The binder covers a patch of a conserved conjugative plasmid protein where a loop rich in aromatic side chains lies near a stretch of strand and loop bearing aliphatic and charged ones. The binder is an 82-residue helical miniprotein. All structures here are models, and every effect on binding is predicted from them rather than measured.

Target: MIEDKIYRLIKLLLYTAKEENAEVTPTKFQKIFFLLEKEKGVQLDLDFEPWLFGAYSSKLQDYLYRLIEIGEVDIVEKKEIKDPISDAVIGYVKNYVLVCDFKPEEDEKEIEEFFREWVQKK

Starting binder: SSLEEVKEALEELRDNPGNRKAANEAYEELREELEERGEEEALEDLEKAREDIEGEGYDDQSGQIVILTAMIKALEAAEARQ

The predicted pose of the binder on its target:
């Protein structure tokens, strides 16, 4: 099922990031999956749309939030985001982390190497 | 003026974040307006703000609030030069 593949790929990305001690922000998460579809030709039907900070998929976020809801992925909040006018805190920079057991499979090595390359970039 | 109308629209979008399509359109409209008026410094400041937000990796809604604030500042700087 395509949904099961998407869930597995999200966990593979976050597993790879954990091994590389790399952070996965919301923007990086979106960018990596956009590039997975575009550069590696993996068809996930995520319906990426244009956005100011790169292509964005609401479907991808829905899958991620399902994993958070069932306790397999967690959000770690880092530094404050402040409104540049009022200096009020409007949010936090967030990272996604895998918190369940996961074992990559041999047929996932090419994608794992792709994720390893991109999780290390800013 | 058209700049005042644009500013009110930006403030509305910032007060009601979540509409990515409207924010995209407002950004492009502001860029075009500033370019037509020859506001090169404001354009440079706006692009740098967009690049900085992308580099920080903000979530969608936080990025929207911060970029719309930068857009309002760019518009105000352009107004001050008139």
């Amino acid at each position: 099922m395509i949904e099961d593949k998407i869930y597995r790929l999200i966990k593979l990305l976050l597993y790879t990031a954990k091994e590389e001690n790399a952070e996965v922000t919301p923007t990086k998460f979106q960018k990596i999956f956009f590039l997975l579809e575009k550069e590696k030709g993996v068809q996930l039907d995520l319906d990426f749309e244009p956005w100011l900070f790169g292509a964005y998929s609401s479907k991808l976020q829905d899958y991620l939030y399902r994993l958070i809801e069932i306790g397999e992925v967690d959000i770690v909040e880092k530094k404050e985001i402040k409104d540049p006018i009022s200096d009020a805190v409007i949010g936090y920079v967030k990272n996604y982390v895998l918190v369940c057991d996961f074992k990559p499979e041999e047929d996932e090595k090419e994608i794992e190497e792709f994720f390893r390359e991109w999780v290390q970039k800013k | 003026s058209s700049l005042e109308e644009v500013k009110e629209a930006l403030e509305e979008l910032r007060d009601n974040p979540g509409n990515r399509k409207a924010a995209n359109e407002a950004y492009e409209e502001l860029r075009e307006e500033l370019e037509e008026r020859g506001e090169e410094e404001a354009l440079e400041d706006l692009e740098k703000a967009r690049e900085d937000i992308e580099g920080e990796g903000y979530d969608d809604q936080s990025g929207q609030i911060v970029i719309l604030t930068a857009m309002i500042k760019a518009l105000e700087a352009a107004e001050a030069r008139q």

At the start, the binder's second, third and fourth helices surround the target's Trp51, Leu52 and Phe53, while the fourth also reaches the target's Pro84 and Ile85. Each mutant is built on the best design so far, called the reference, and compared with it.

The first mutant changes alanine 23 to threonine and glycine 57 to valine, and against the reference it loses heavily on predicted affinity. The binder's Ala23 rests on the target's Trp51, and its Gly57 grazes the target's Thr25, Pro26 and Thr27. Branched side chains may crowd either spot, but the mutant has no reliable modelled pose in which to check.

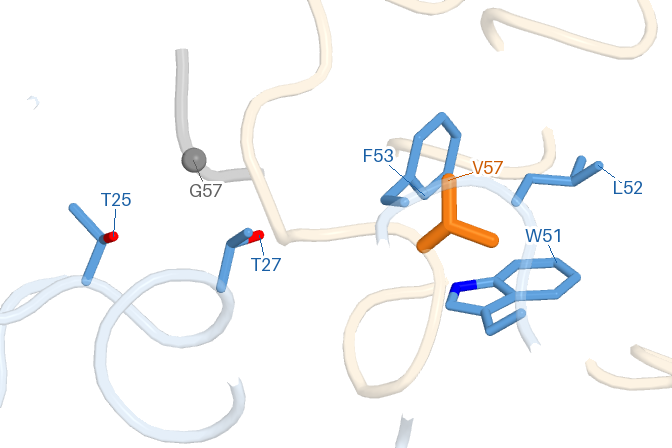
Glycine 57 to valine, overlaid on the earlier pose near the target's Thr25, Thr27 and Phe53, with the old residue gray, the new one orange and target residues blue. Each close-up shows one of several predicted models, with close polar atoms joined by dashes; the discussion ignores those that don't recur across predictions.

With glutamate 54 to lysine and aspartate 59 to tyrosine, the mutant looks like a worse binder in the predictions. The original residues touch the target's Phe53 and Pro26, respectively. Losing both acids makes this corner more positive, but the docking is too uncertain to show whether that matters.

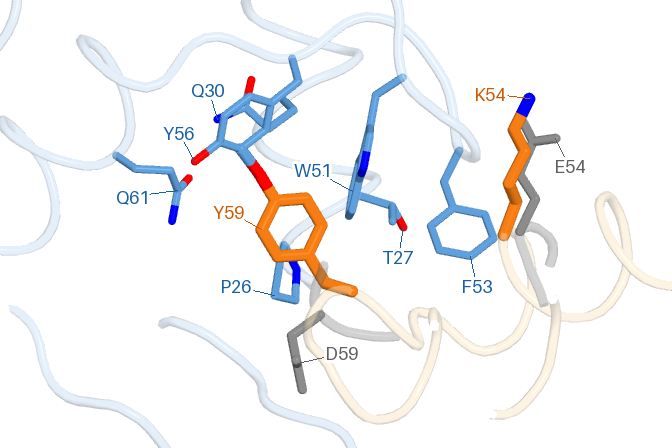
Glutamate 54 to lysine and aspartate 59 to tyrosine, near the target's Pro26, Thr27 and Phe53.

With glutamate 54 to tyrosine and aspartate 59 to asparagine in place, the target is predicted to be engaged far worse. The same acids are gone, and again no dependable pose emerges. Asparagine nearly matches aspartate in shape, so the lost charge or the bulky tyrosine may be responsible.

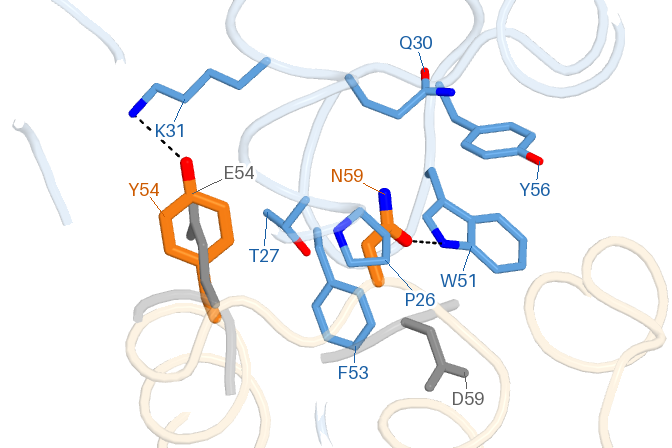
Glutamate 54 to tyrosine and aspartate 59 to asparagine, near the target's Pro26, Lys31 and Phe53.

Changing arginine 14 to methionine and arginine 20 to methionine makes computed binding much weaker. The binder's Arg14 has no lasting contact, whereas its Arg20 lies against the target's Trp51 and Tyr56. Methionine lacks the flat, charged group that suits aromatic rings, a plausible cost, though the new contacts cannot be read.

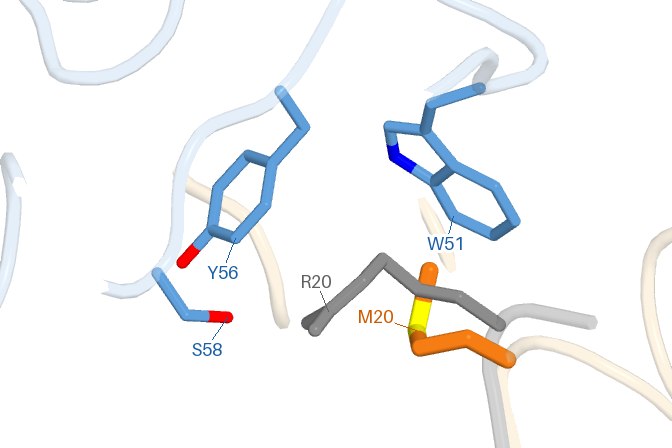
Arginine 20 to methionine, overlaid on the earlier pose beside the target's Trp51, Tyr56 and Ser58.

Once aspartate 59 to alanine and glutamine 64 to aspartate are introduced, the design is expected to bind more weakly. The original side chains meet the target's Pro26 and Trp51. Both replacements are shorter and might fall out of reach, but the model settles on no clear arrangement.

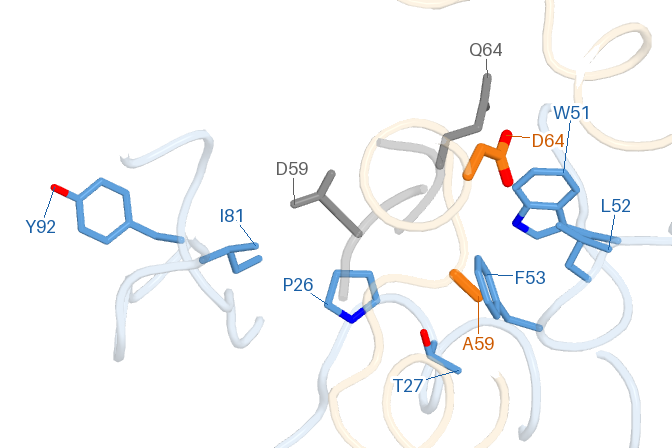
Aspartate 59 to alanine and glutamine 64 to aspartate, overlaid on the earlier pose near the target's Pro26 and Trp51.

The mutant with tyrosine 58 to leucine and threonine 69 to asparagine falls far behind the reference on predicted affinity. The binder's Tyr58 covers the target's Ile81 and Val93, and its Thr69 sits on the target's Pro84 and Ile85. Giving up a ring and a methyl group could thin this nonpolar packing, although no trustworthy pose confirms it.

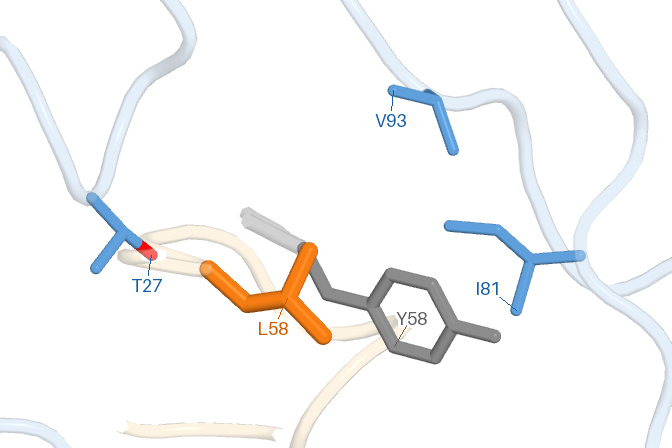
Tyrosine 58 to leucine, overlaid on the earlier pose near the target's Thr27, Ile81 and Val93.

Alanine 22 to aspartate with glycine 63 to proline looks like a much worse binder by computation. The binder's Ala22 is off the interface, and its Gly63 only brushes the target's Phe53. Proline lacks the backbone hydrogen a helix needs and may distort the fourth helix; the mutant's placement is unresolved.

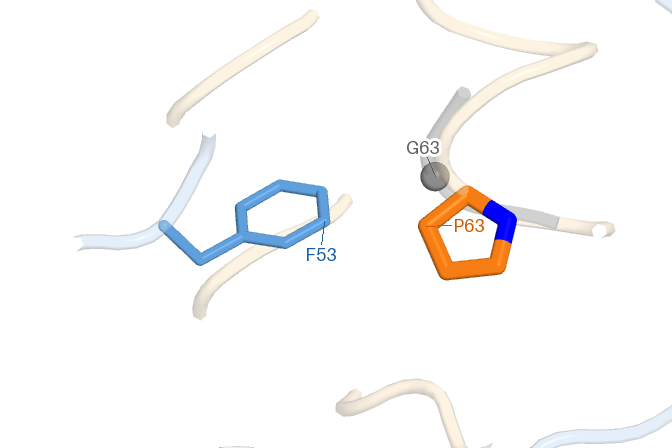
Glycine 63 to proline, beside the target's Phe53.

With glycine 57 to valine and aspartate 60 to alanine, the modelled engagement of the target is far poorer. The binder's Asp60 hydrogen bonds to the target's Trp51 and leans on its Tyr56, and alanine cannot supply that bond. No convincing pose forms, as with the earlier valine at 57, so either substitution could be the cause.

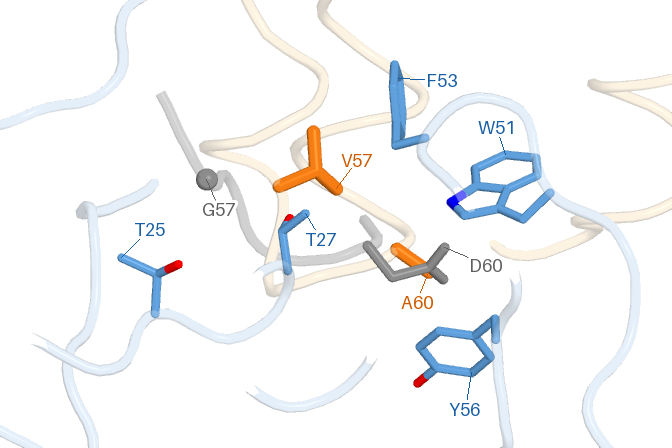
Glycine 57 to valine and aspartate 60 to alanine, overlaid on the earlier pose near the target's Thr25, Trp51 and Tyr56.

With arginine 50 to lysine and glutamate 54 to glutamine, predicted binding is about the same as for the reference, which stays. Lysine keeps the hydrogen bond to the backbone of the target's Leu52, and both new residues still touch the target's Phe53. The binder's charge at 54 therefore seems dispensable, at least in this pairing.

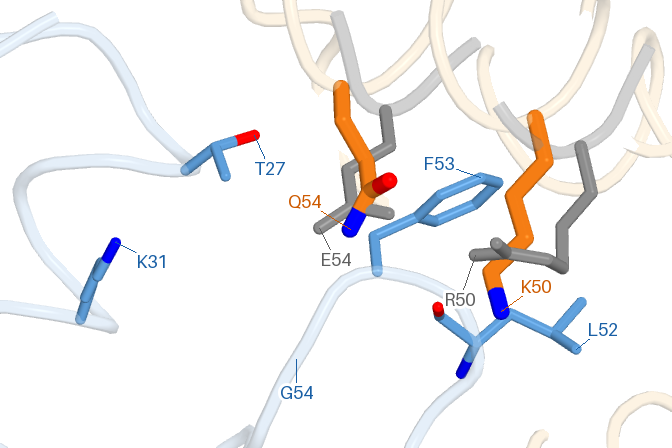
Arginine 50 to lysine and glutamate 54 to glutamine, near the target's Lys31, Leu52 and Phe53.

Once glycine 63 to alanine and isoleucine 67 to methionine are introduced, the design becomes a much tighter binder in the model. Alanine sits against the target's Phe53, which glycine hardly reached, and methionine retains isoleucine's contacts with the target's Leu52 and Phe53. The added methyl probably fills a gap and steadies the helix, while flexible methionine may fit the loop better. Their shares cannot be separated, and both enter the new reference.

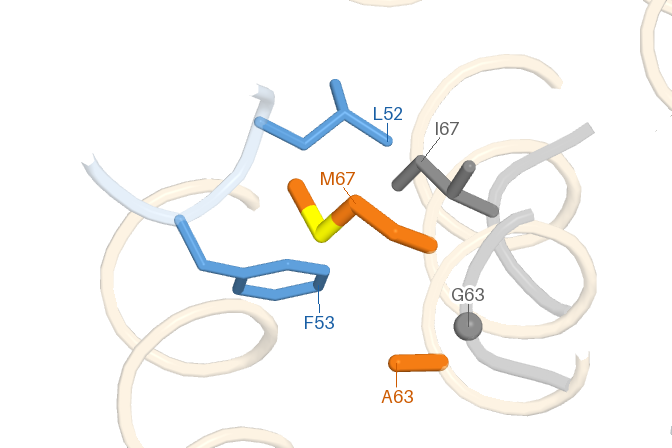
Glycine 63 to alanine and isoleucine 67 to methionine, beside the target's Leu52 and Phe53.

Against this reference, glycine 57 to aspartate with aspartate 60 to arginine loses badly on computed affinity. The binder's Gly57 now makes a backbone hydrogen bond with the target's Lys94; aspartate drops it and touches the target's Thr25. Arginine still meets the target's Trp51 and Tyr56 and reaches Gln30, but loses the hydrogen bond Asp60 now makes to Tyr56. The binder's loop may need glycine's flexibility.

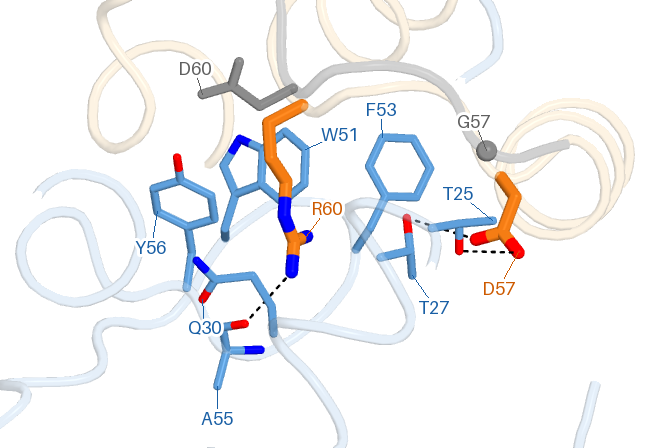
Glycine 57 to aspartate and aspartate 60 to arginine, near the target's Thr25, Gln30, Trp51 and Tyr56.

The mutant with aspartate 60 to glutamine and glutamate 79 to leucine looks like a better binder in the predictions and becomes the reference. Glutamine keeps the packing on the target's Trp51 and Tyr56 without the hydrogen bond, so that bond appears optional. A neutral amide may sit against these rings more comfortably than a charge. The binder's position 79 is off the interface, but leucine could help by stabilizing its helix.

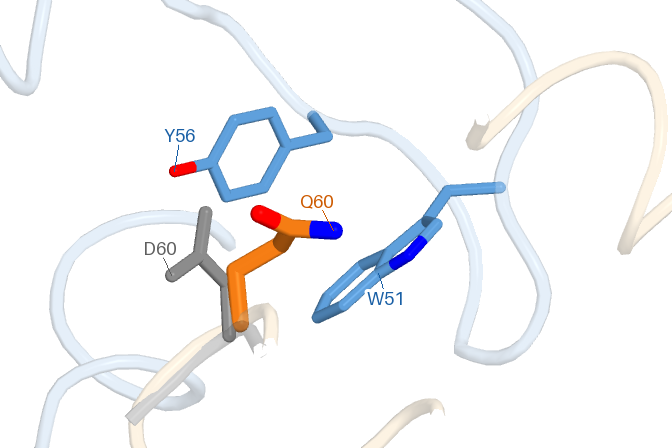
Aspartate 60 to glutamine, beside the target's Trp51 and Tyr56.

With glutamate 29 to lysine and threonine 69 to arginine, the target is predicted to be engaged less well. Arginine keeps threonine's contacts with the target's Pro84 and Ile85 and forms a salt bridge with its Asp83. However, the binder's Arg14, which holds that acid in the reference, lets go of it and of Ile85, so the new bridge may be just an exchange. The binder's position 29 makes no steady contact.

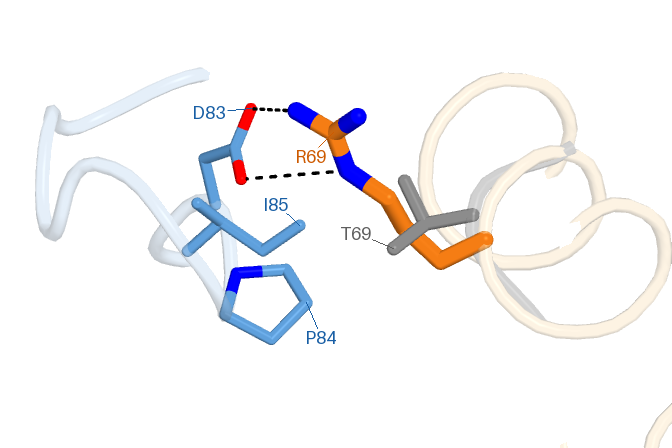
Threonine 69 to arginine, beside the target's Asp83, Pro84 and Ile85.

With lysine 7 to arginine and threonine 69 to arginine, computed binding is weaker than for the reference. The binder's Arg69 again takes the target's Asp83 from Arg14, and here it also gives up the packing on the target's Pro84 and Ile85. The binder's position 7 stays clear of the target.

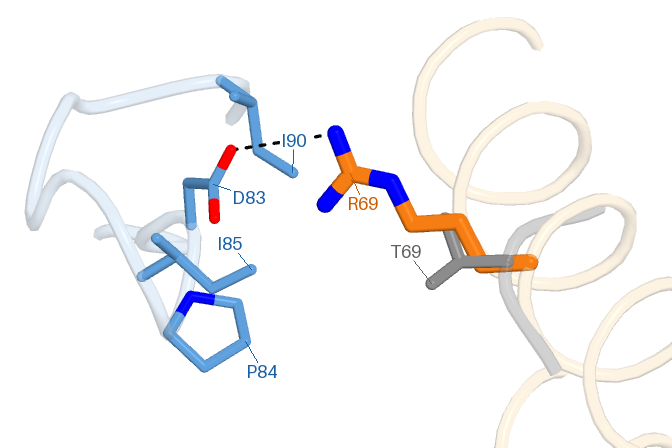
Threonine 69 to arginine, near the target's Asp83, Pro84, Ile85 and Ile90.

Once arginine 14 to glutamine and tyrosine 58 to leucine are introduced, the design is expected to be a far weaker binder. Glutamine abandons the target's Asp83 and Ile85. Leucine keeps the target's Ile81 but trades Val93 for Gly91 and Tyr92, and the binder's Glu56 loses its salt bridge to the target's Lys79. Both mutants with leucine at 58 fare badly, suggesting that the ring matters.

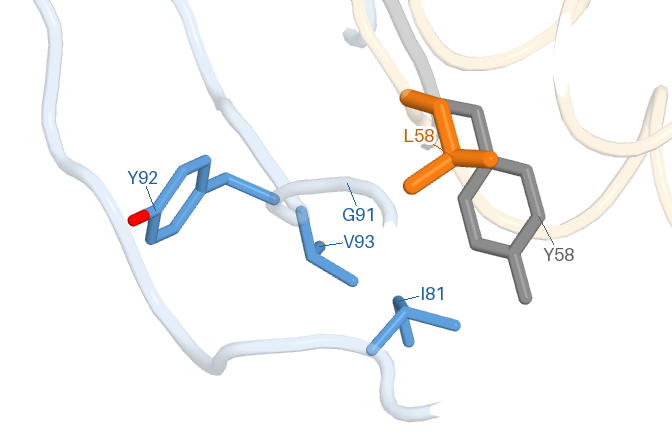
Tyrosine 58 to leucine, near the target's Ile81, Gly91, Tyr92 and Val93.

Asparagine 24 to tyrosine with alanine 63 to leucine loses to the reference on predicted affinity. Tyrosine adds the target's Pro50 to a contact with Trp51, and leucine touches Trp51 as well as Phe53. Yet the bridge to the target's Lys79 disappears, so the extra bulk may be nudging the binder out of position.

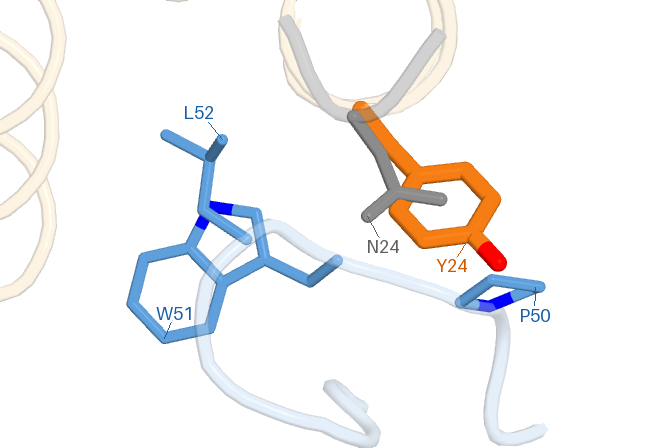
Asparagine 24 to tyrosine, near the target's Pro50, Trp51 and Leu52.

The mutant with leucine 30 to valine and threonine 69 to arginine looks like a better binder in the model, and both substitutions are carried forward. The binder's Arg69 again replaces Arg14 on the target's Asp83, and it packs against Asp83 and Pro84. The binder's Ile72 picks up the target's Ile85, and its Tyr58 gains a backbone hydrogen bond to the target's Thr27. Since Arg69 loses with its two earlier partners, it cannot simply take the credit. The binder's Val30 has no steady target contact but may let the helices settle differently.

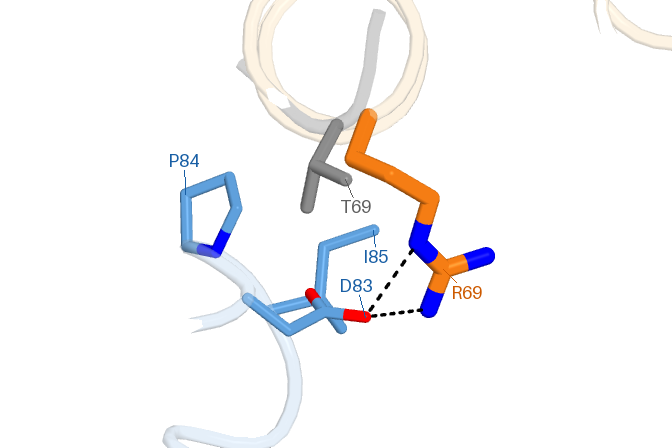
Threonine 69 to arginine, with the old binder overlaid on the new pose, beside the target's Asp83, Pro84 and Ile85.

With glutamate 56 to valine and tyrosine 58 to asparagine, predicted engagement of the target is much worse. Valine touches the target's Ile81 but cannot bridge to its Lys79. Asparagine leaves the target's Ile81 and Val93 for the aromatic loop, bonding to the backbone of Leu52 and Phe53. The pose shifts, and the binder's Arg20 loses its links to the target's Glu49 and Ser58. The original pair likely anchors the binder's orientation.

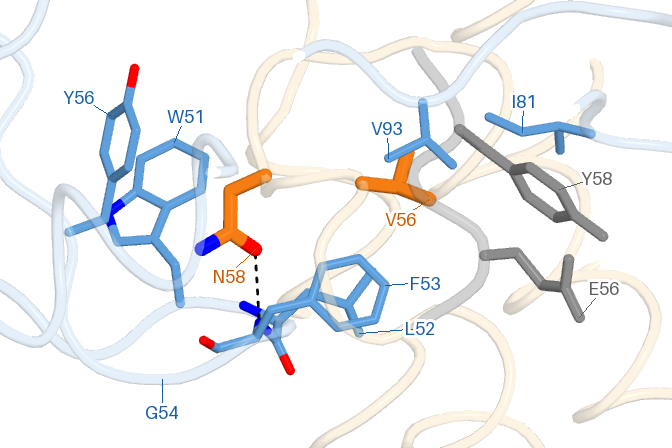
Glutamate 56 to valine and tyrosine 58 to asparagine, with the old binder overlaid on the new pose, near the target's Leu52, Phe53, Ile81 and Val93.

With arginine 20 to phenylalanine and arginine 69 to lysine, binding is computed to be weaker. Phenylalanine still lies on the target's Trp51 and Tyr56 but forfeits the salt bridge to Glu49 and the hydrogen bond to Ser58. Lysine preserves the bridge to the target's Asp83, so the binder's position 20 is the likelier cause.

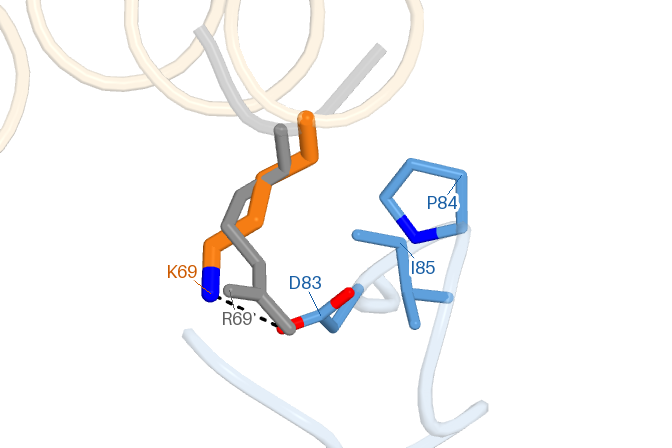
Arginine 69 to lysine, beside the target's Asp83, Pro84 and Ile85.

The best design overall carries Val30, Gln60, Ala63, Met67, Arg69 and Leu79. Its interface is confidently modelled, and it is predicted to bind far better than the starting binder.

Final binder: SSLEEVKEALEELRDNPGNRKAANEAYEEVREELEERGEEEALEDLEKAREDIEGEGYDQQSAQIVMLRAMIKALEAALARQ

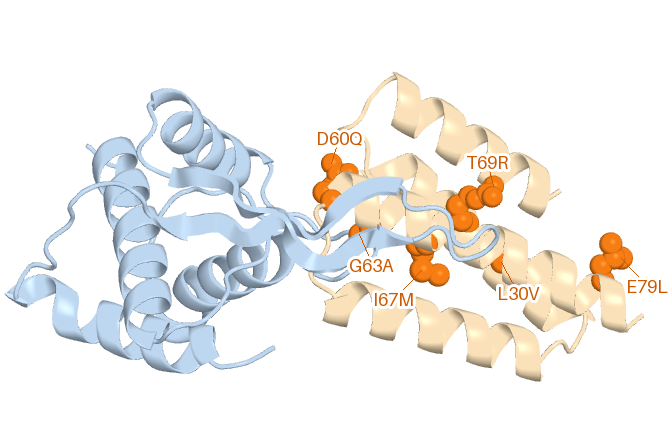
The final complex, with the target pale blue, the binder pale orange and the side chains that differ from the start as orange spheres.

The predictions favor a close fit around the target's aromatic loop, though paired substitutions make each single preference an inference. Against the target's Leu52 and Phe53, they favor a small alanine at binder position 63, flexible methionine at 67, and arginine or lysine at 50 to bond to the backbone. The target's Trp51 and Tyr56 suit a neutral glutamine at binder position 60 and an arginine at 20 that also reaches the target's Glu49.

On the neighboring surface, the models favor the binder's Tyr58 over the target's Ile81 and Val93, with glycine at 57 and acids at 56 and 59 facing the target's Lys79 and Lys94. The target's Asp83 takes a positive partner, though supplying it from binder position 69 comes out ahead only alongside Val30. The predictions argue against side chains at binder position 57, proline or bulk at 63, losing the ring at 58, and purely nonpolar replacements at 20.